# Editing a nanobody against a dihydrolipoyllysine-residue acetyltransferase

A site built from strands, helices and loops poses a mixed chemical problem: a binder must cover greasy side chains while offering partners to the charges and backbone groups it buries. Here that site lay on the dihydrolipoyllysine-residue acetyltransferase component of the acetoin cleaving system, and the binder was a nanobody.

Target sequence: MQSFDSDGVRIAYIDVAPQGGSGDPILLIHGFASNHAVNWVNTLWVRTLAQAGYRVIALDNRGHGESEKLYDPALYSSEAMAGDAVRLLDHLGIARADVMGYSMGGRITAHLALDHRDRLRSALIGGLGMHLVEGRGLPAGIAEALEAPAGTPAPNPTAAAFRTFAEQTRSDLRALAACMRGSRQTLSRGEIAQIELPVLVTVGTLDTVAGSGPQLAALMPNARALEIPGRDHSTAVGAREHREGVLAFLAARP

Starting nanobody: QVQLVESGGGLVQPGGSLRLSCAASGFTLSDYAMGWFRQDPGKEREFVAALWGKGGGTAYADSVKGRFTISRDNAKNTLYLQMNNPKPEDTAVYYCARLLFVNWKNAGKDADYWGQGTQVTVSS

Computed backbone of the complex, before any changes:
């Protein structure tokens, strides 16, 4: 596990060599309350992509995993977190990479594709569809549930599940609460339409959090959607059909 | 193993109707984007209609909008194309396809499995 200074914030990452092939770099950005290991290593993404010949880079977002913990919500804008990714590419000497994010990481990826297009070869937006525009999908109370003392009843089942997940990942609950409060940025339809690089949107067919993947893809001139069969928001990330579809997309990109 | 078998083609008069069926096996049809395509001899295969996933969205080629309807029967694992008011230019071999991606700009490029086709002839 390596780290670098991202404009005063220490960001941890892995950099995994390809098993043959061109070594084209792909950067993986995990979702809320997760980390690079839970989202990308334990789900076989890193192994699958490295075996397919990609150089695989995965960071722990600020406030998560082995990266620095911050407690001011203003430090967790999607733009600030996208900046960490750009500075990681700078640190590694990578001019352009494919970038894939899941859930919160998908939102960060969309902001990268809009604001830092010259650094992306393609964008893969997972576990996030039309709610990127509409701002729906997660109920209120998640930050409050993370801040609450252990044993406090959560205000809804989704908040309870995120509290349990955050504990299972051994996360700093106060840092995650700040992240949940600060990382709320949506993109307008007009902003989404400006994303002209190749995009794949991936959403499980049973996912009630993401909103429609196909509808989000329809807003962009060079985008496709992958519907992941029989998977909800939590189970789609590791689905075999998700990995196979992403590999097919990457192989076909210009 | 994935199979798609089209049926229901034949001769139809202009202004009539015809329903094509595509029986799917080896996968749950409602979990995937599906499409109908058609091809005249010596020409490229062209998009007709698509239906995606559990969300149930549809798209149609401009040439068939308002006349053709794509649908599915999940209990029978079967995709349909209802062809109302067909025209002589609708004469083609019609193919059912499973789509790896939903792609409004070039849906046929993203098909991973194809049926063998069924002929539709609209009398002139």
């Amino acid at each position: 596990m390596q780290s670098f200074d991202s404009d005063g914030v220490r960001i941890a990452y892995i950099d995994v060599a390809p098993q043959g092939g061109s070594g084209d770099p792909i950067l993986l950005i995990h979702g809320f309350a997760s980390n690079h290991a839970v989202n990308w290593v334990n789900t076989l993404w890193v192994r699958t992509l490295a075996q397919a010949g990609y150089r695989v880079i995965a960071l722990d977002n600020r406030g998560h995993g082995e990266s620095e913990k911050l407690y001011d919500p203003a430090l967790y804008s999607s733009e600030a977190m996208a900046g960490d990714a750009v500075r990681l590419l700078d640190h590694l000497g990578i001019a352009r990479a494919d970038v894939m994010g899941y859930s919160m990481g998908g939102r960060i990826t969309a902001h990268l594709a809009l604001d830092h297009r010259d650094r992306l070869r393609s964008a893969l937006i997972g576990g996030l569809g039309m709610h990127l525009v509409e701002g729906r999908g997660l109920p209120a109370g998640i930050a409050e549930a993370l801040e609450a003392p252990a044993g406090t009843p959560a205000p809804n089942p989704t908040a309870a599940a995120f509290r349990t997940f955050a504990e299972q990942t051994r996360s700093d609950l106060r840092a995650l609460a700040a992240c949940m409060r600060g990382s709320r940025q949506t993109l307008s339809r007009g902003e989404i339409a400006q994303i002209e690089l190749p995009v794949l949107v991936t959403v499980g067919t049973l996912d009630t959090v993401a909103g429609s993947g196909p509808q989000l893809a329809a807003l962009m001139p060079n985008a496709r959607a992958l519907e992941i069969p029989g998977r909800d928001h939590s189970t789609a990330v590791g689905a075999r059909e998700h990995r196979e579809g992403v590999l097919a997309f990457l192989a076909a990109r210009p | 193993q994935v199979q798609l078998v089209e049926s229901g083609g034949g001769l139809v008069q202009p202004g009539g109707s015809l329903r094509l069926s595509c029986a799917a096996s080896g996968f749950t049809l409602s979990d995937y984007a599906m499409g109908w395509f058609r091809q005249d001899p010596g020409k490229e295969r062209e998009f007709v209609a698509a239906l995606w996933g559990k969300g149930g969205g549809t798209a149609y080629a401009d040439s068939v909008k308002g006349r053709f309807t794509i649908s599915r029967d999940n209990a029978k694992n079967t995709l349909y194309l209802q062809m109302n008011n067909p025209k002589p230019e609708d004469t083609a071999v019609y193919y059912c396809a499973r789509l790896l991606f939903v792609n409004w700009k070039n849906a046929g490029k993203d098909a991973d499995y194809w049926g063998q086709g069924t002929q539709v002839t609209v009398s002139s």

All structures and effects described here were computed, and none was measured. Numbering runs sequentially along each chain, without an antibody scheme. Each design carried paired edits to the parent, the best binder up to that point.

In the starting model, the binder's CDR3 loop lay against a target strand spanning Ala223 to Glu227. CDR1 reached the target's Pro229, and CDR2 its Leu206, Pro214 and Glu227.

## Tyr32 to Gly, Gly53 to Lys

Introducing glycine in place of Tyr32 and lysine in place of Gly53 sharply lowered predicted affinity. Tyr32 had rested on the target's Pro229, while the Gly53 backbone hydrogen-bonded to its Glu227. No reliable complex emerged, so lost packing and crowding by lysine were only possible explanations.

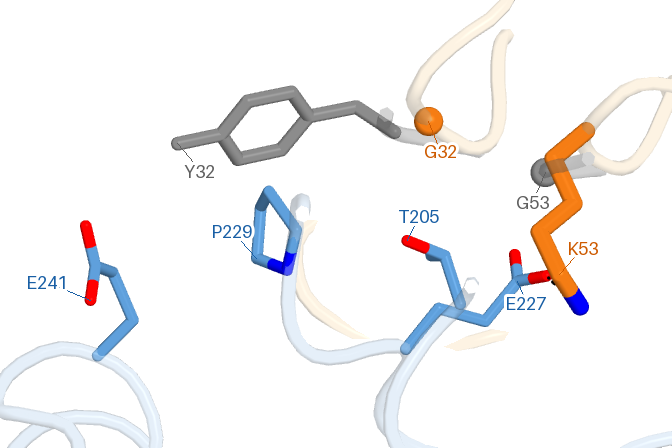
Lys53 and Gly32 with target Thr205, Glu227, Pro229 and Glu241; close-ups show old side chains gray, new ones orange and target residues blue. Dashes in these pictures mark polar contacts in a single prediction; a bond that most other predictions lack is treated as absent in the text.

## Trp52 to Phe, Lys105 to Phe

If phenylalanine stood in place of both Trp52 and Lys105, binding was predicted to weaken greatly. Trp52 had covered the target's Pro214 and Glu227, and Lys105 its Pro221. One edit shrank a ring and the other removed a flexible, charged arm, but the uncertain placement left the cause open.

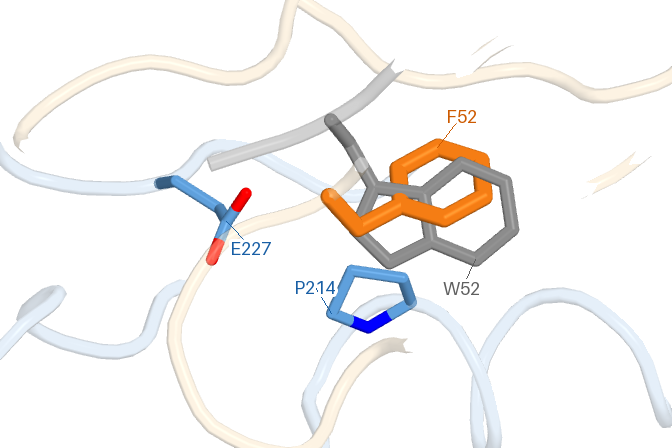
Phenylalanine in place of Trp52, with target Pro214 and Glu227.

## Lys54 to Arg, Ala107 to Pro

With arginine in place of Lys54 and proline in place of Ala107, the target was predicted to be held more tightly. This design became the parent, although its contacts did not explain the gain. Arg54 only grazed the target's Thr205 and Leu206, and binder Trp52 left target Glu227. Position 107 made no lasting contact either way, though proline may have stiffened CDR3.

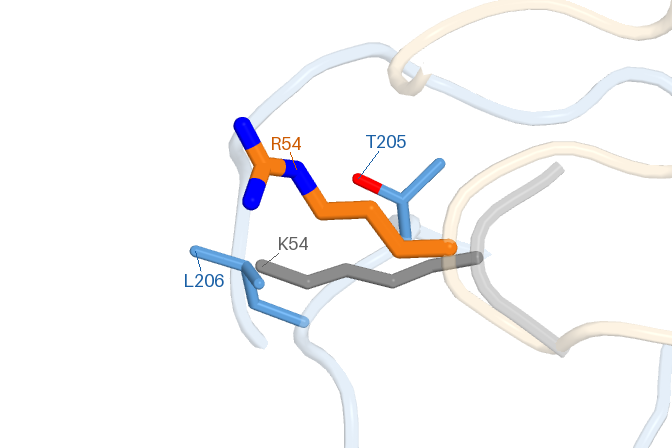
Arginine in place of Lys54, with target Thr205 and Leu206.

## Leu100 to Ile, Val102 to Arg

Due to isoleucine in place of Leu100 and arginine in place of Val102, the modelled interaction was badly undermined. No dependable pose remained. Leu100 had been peripheral, but Val102 had touched the target's Pro214 and paired backbones with its Ala225. Such close pairing may leave little room for arginine.

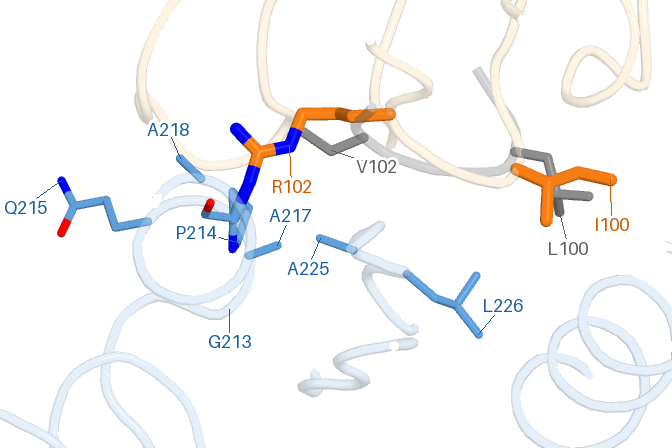
Arg102 and Ile100, with target residues including Pro214, Ala225 and Leu226.

## Tyr32 to Thr, Asp110 to Phe

Threonine in place of Tyr32 and phenylalanine in place of Asp110 sent predicted binding far below the parent's. The binder could not be placed confidently. Phenylalanine could not replace Asp110's salt bridge to the target's Arg224, and threonine offered less reach toward its Pro229. Either might have mattered.

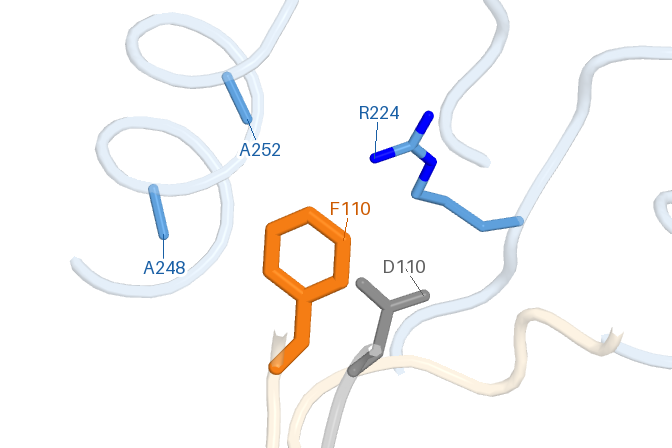
Phenylalanine in place of Asp110, with target Arg224, Ala248 and Ala252.

## Ser30 to Asp, Tyr32 to Arg

The binder bearing aspartate in place of Ser30 and arginine in place of Tyr32 was predicted to stick better, and became the parent. Position 30 still had no steady partner, while Arg32 took over tyrosine's packing against the target's Pro229. Binder Arg54 settled onto target Leu206, and binder Val102 onto target Ala225 and Glu227, suggesting a snugger overall fit.

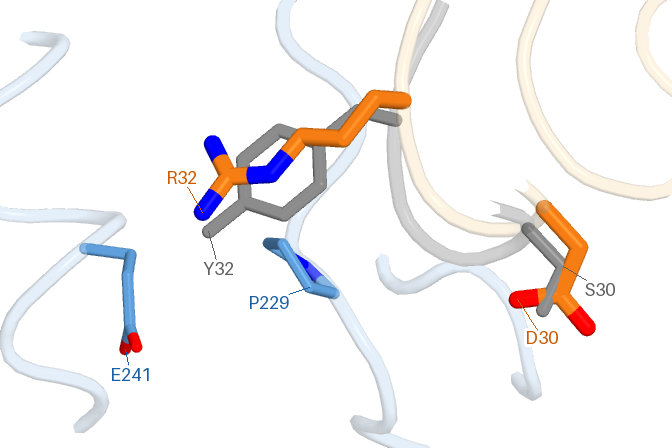
Arg32 and Asp30, with target Pro229 and Glu241.

## Arg32 to Phe, Arg54 to Tyr

Introducing phenylalanine in place of Arg32 and tyrosine in place of Arg54 lowered predicted affinity. Phe32 lost the target's Pro229. Tyr54 moved from target Leu206 to Gly211 and Ser212, with a backbone hydrogen bond to Glu227. These additions apparently did not offset the losses, which included binder Asp31's hydrogen bond to target Thr205.

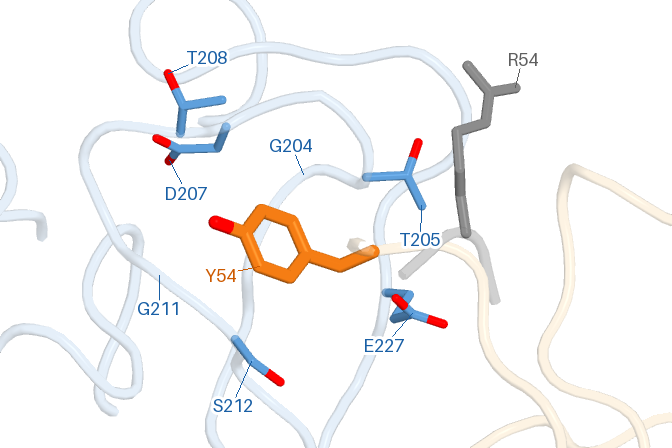
Tyrosine in place of Arg54, with target residues including Gly211, Ser212 and Glu227.

## Arg32 to Lys, Val102 to Leu

If lysine stood in place of Arg32 and leucine in place of Val102, binding was expected to weaken. Lys32 kept the charge but lost the target's Pro229, perhaps lacking arginine's flat end. Leu102 retained the backbone pairing, yet no longer packed against target Ala225 or Glu227. Binder Asp31 again lost its bond to target Thr205.

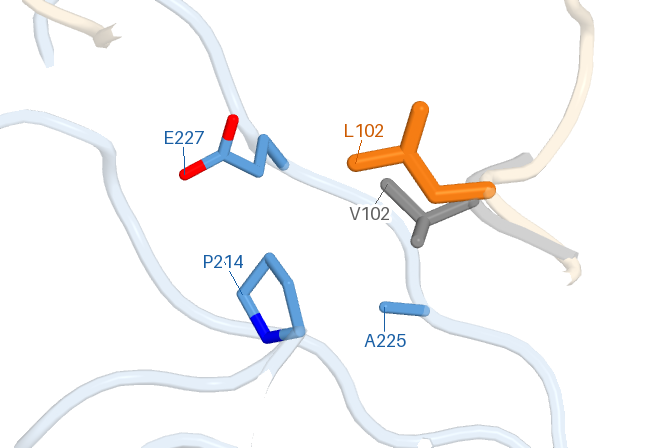
Leucine in place of Val102, with target Pro214, Ala225 and Glu227.

## Phe101 to Tyr, Asp110 to Glu

With tyrosine in place of Phe101 and glutamate in place of Asp110, the modelled grip on the target was weaker. Glu110 preserved the salt bridge to target Arg224. Tyr101 stayed in phenylalanine's largely hydrophobic pocket, among target Leu200, Leu226 and Phe249, adding hydrogen bonds to the Gly245 and Phe249 backbone. Burying a hydroxyl means stripping away its water, which may have cost more than those bonds returned.

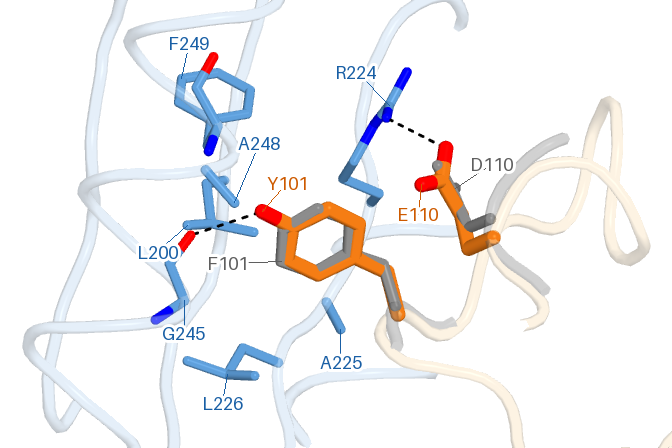
Tyr101 and Glu110, with target residues including Leu200, Arg224, Leu226 and Phe249.

## Arg54 to Pro, Leu100 to Phe

With proline in place of Arg54 and phenylalanine in place of Leu100, the predicted interaction was essentially undisturbed, and the parent stayed. Position 54 exchanged the target's Leu206 for Thr205, and the larger Phe100 reached its Gly245 and Ala248. Binder Val102 lost packing against target Ala225 and Glu227, so gains and losses may have cancelled.

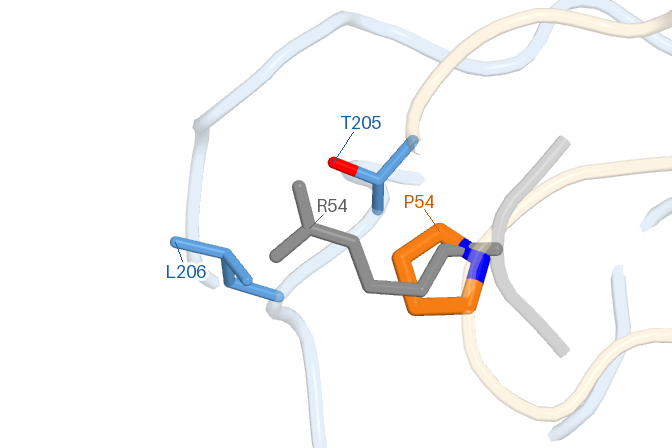
Proline in place of Arg54, with target Thr205 and Leu206.

## Phe101 to His, Val102 to Glu

Histidine in place of Phe101 and glutamate in place of Val102 brought predicted binding far down. No trustworthy pose was found. Both edits put polar groups where hydrophobic ones had nestled, and Glu102 might also have been repelled by the target's Glu227.

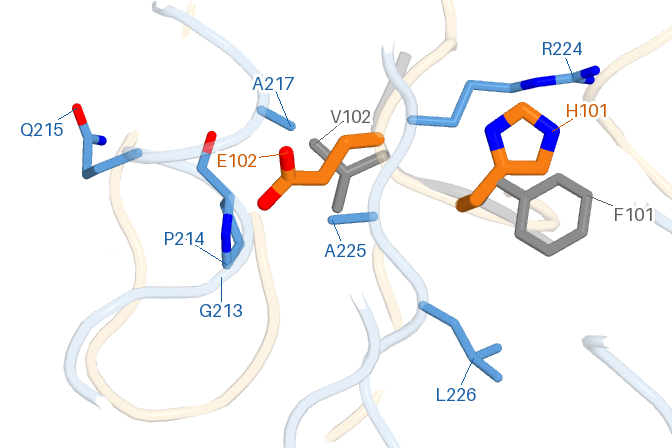
His101 and Glu102 laid onto the parent's pose, with target residues including Pro214, Ala225 and Leu226.

## Asp31 to Ile, Gly56 to Gln

The binder bearing isoleucine in place of Asp31 and glutamine in place of Gly56 was predicted to stick worse. Asp31 had hydrogen-bonded to the target's Thr205 and Gly230 backbone. Isoleucine's hydrocarbon side chain could not, and kept only the packing against target Pro229. Gln56 found no steady partner to compensate.

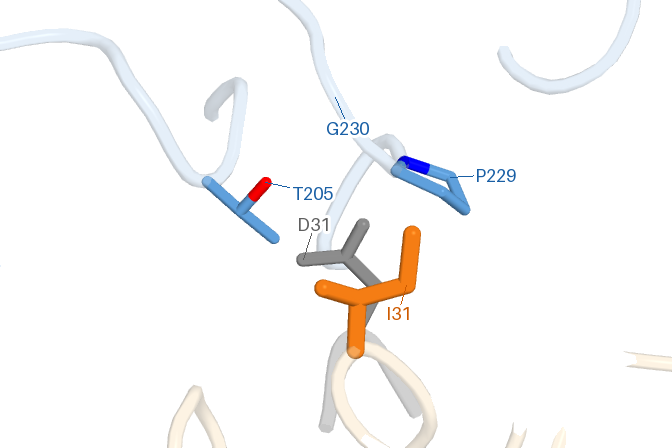
Isoleucine in place of Asp31, with target Thr205, Pro229 and Gly230.

## Leu100 to Arg, Asn103 to Gly

Introducing arginine in place of Leu100 and glycine in place of Asn103 greatly lowered predicted affinity. Arg100 reached the target's Ala248, but Gly103 merely brushed its Arg224, where asparagine had packed. Binder Val102 also lost its packing against target Pro214, Ala225 and Glu227, suggesting that the loop had loosened.

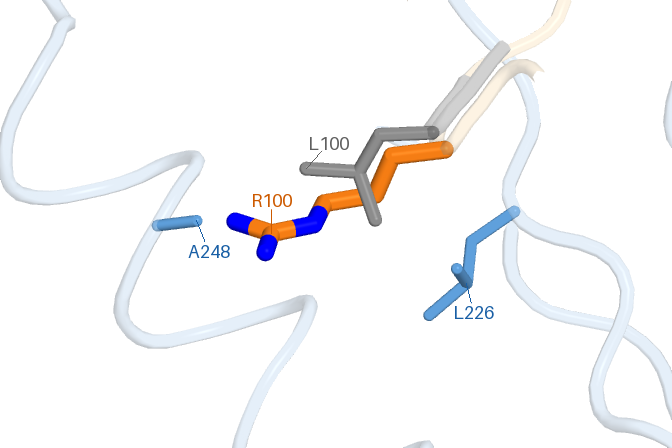
Arginine in place of Leu100, with target Leu226 and Ala248.

## Ala33 to Asp, Gly56 to Leu

If aspartate stood in place of Ala33 and leucine in place of Gly56, binding was predicted to weaken severely. Ala33 had skimmed the target's Glu227, and Gly56 its Pro214 and Gln215. Charge repulsion and crowding were plausible, but no credible complex was available to check.

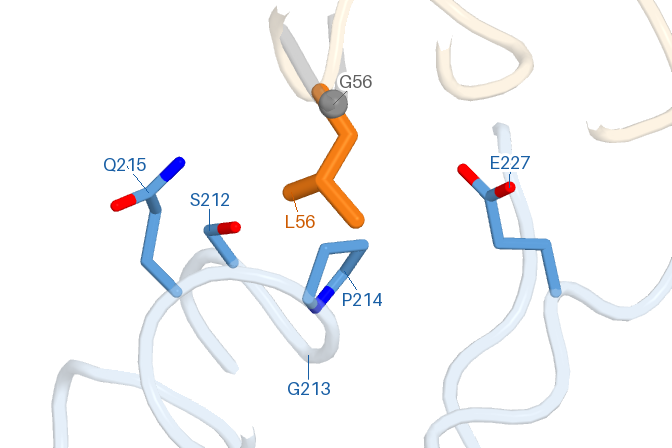
Leucine in place of Gly56, laid onto the parent's pose, with target residues including Pro214, Gln215 and Glu227.

## Asp31 to Thr, Asn103 to Asp

With threonine in place of Asp31 and aspartate in place of Asn103, the target was predicted to be held far more weakly. Thr31 lost aspartate's hydrogen bonds and only grazed the target's Pro229. Asp103 lay against target Arg224 without forming a salt bridge. Binder Arg32, Trp52 and Arg54 also lost packing, suggesting that CDR1 and CDR2 had slipped.

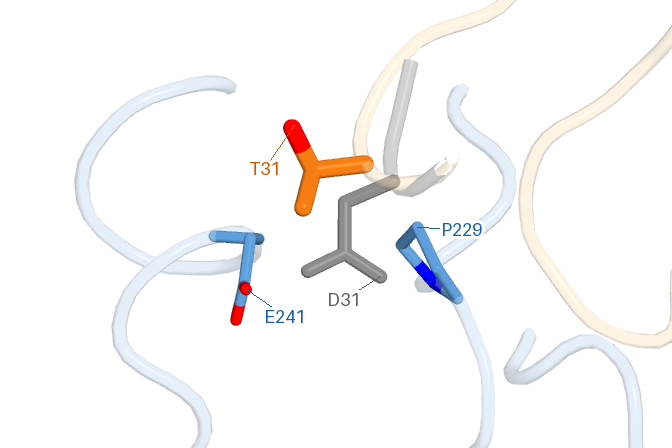
Threonine in place of Asp31, with the old binder laid onto the new pose and target Pro229 and Glu241 drawn.

## Gly56 to Ser, Lys105 to Arg

Due to serine in place of Gly56 and arginine in place of Lys105, the modelled interaction was reinforced, giving a new parent. Ser56's small hydroxyl hydrogen-bonded to the target's Glu227. Arg105 kept lysine's packing against target Pro221 and added a hydrogen bond to the Met220 backbone. Both plausibly helped, although neither was tested alone.

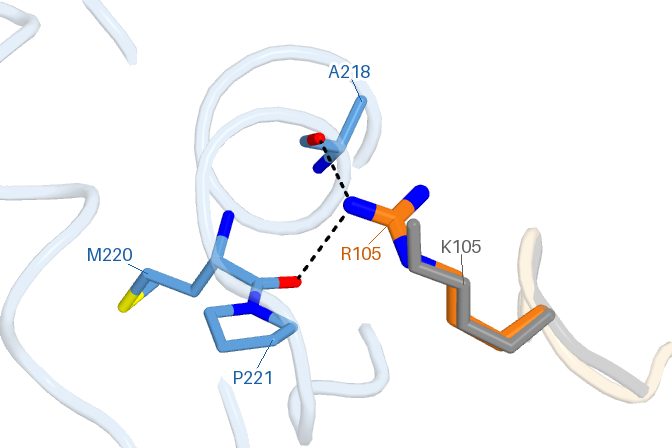
Arginine in place of Lys105, with target Ala218, Met220 and Pro221.

## Arg54 to Phe, Phe101 to Ser

Phenylalanine in place of Arg54 and serine in place of Phe101 left predicted binding far below the parent's. The pose became unreliable. Arg54 had lain against the target's Thr205 and Leu206, but earlier designs had stayed docked without it. The likelier cause was serine leaving Phe101's pocket unfilled.

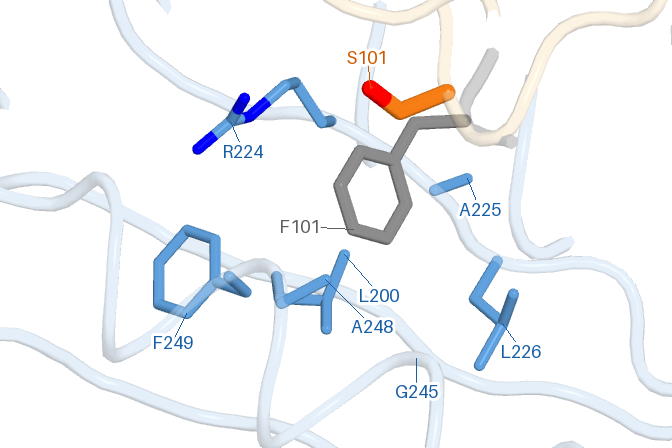
Serine in place of Phe101, laid onto the parent's pose, with target residues including Leu200, Leu226 and Phe249.

## The final design

The best design carried Asp30, Arg32, Arg54, Ser56, Arg105 and Pro107. Its interface was modelled confidently, and its predicted binding far exceeded the starting nanobody's.

Final sequence: QVQLVESGGGLVQPGGSLRLSCAASGFTLDDRAMGWFRQDPGKEREFVAALWGRGSGTAYADSVKGRFTISRDNAKNTLYLQMNNPKPEDTAVYYCARLLFVNWRNPGKDADYWGQGTQVTVSS

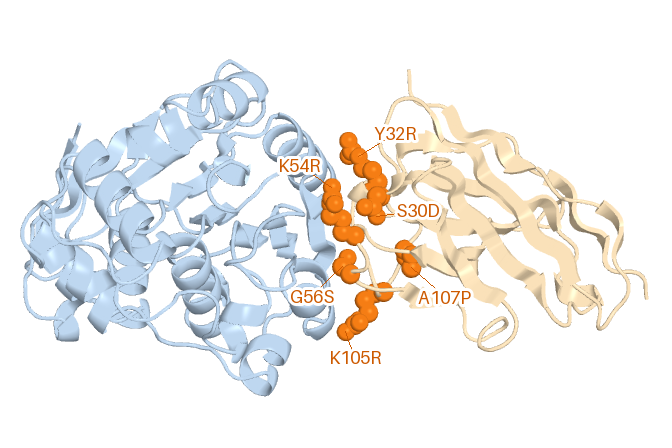
The final complex, with the target pale blue, the binder pale orange and side chains differing from the start as orange spheres.

## What this target wants from a binder

Because edits came in pairs, preferences at single positions remained inferences. The predictions favored a hydrophobic CDR3 core: Phe101 in the pocket lined by target Leu200, Leu226 and Phe249, compact Val102 pairing backbones with target Ala225, and the unedited Trp104 over target Pro214 and Ala218. Binder Asn103 and Asp110 met target Arg224, the latter through a salt bridge.

Around that core, they favored hydrogen-bonding side chains: binder Asp31 for target Thr205, small Ser56 for target Glu227, and long Arg105 for the target's Met220 backbone. Binder Arg32 suited target Pro229, and Gly53 offered its backbone to target Glu227, while position 54 seemed more forgiving.

The predictions argued against polar replacements at binder positions 101 and 102, giving up the carboxylate at 31 or 110, and bulky side chains at 53 or 56.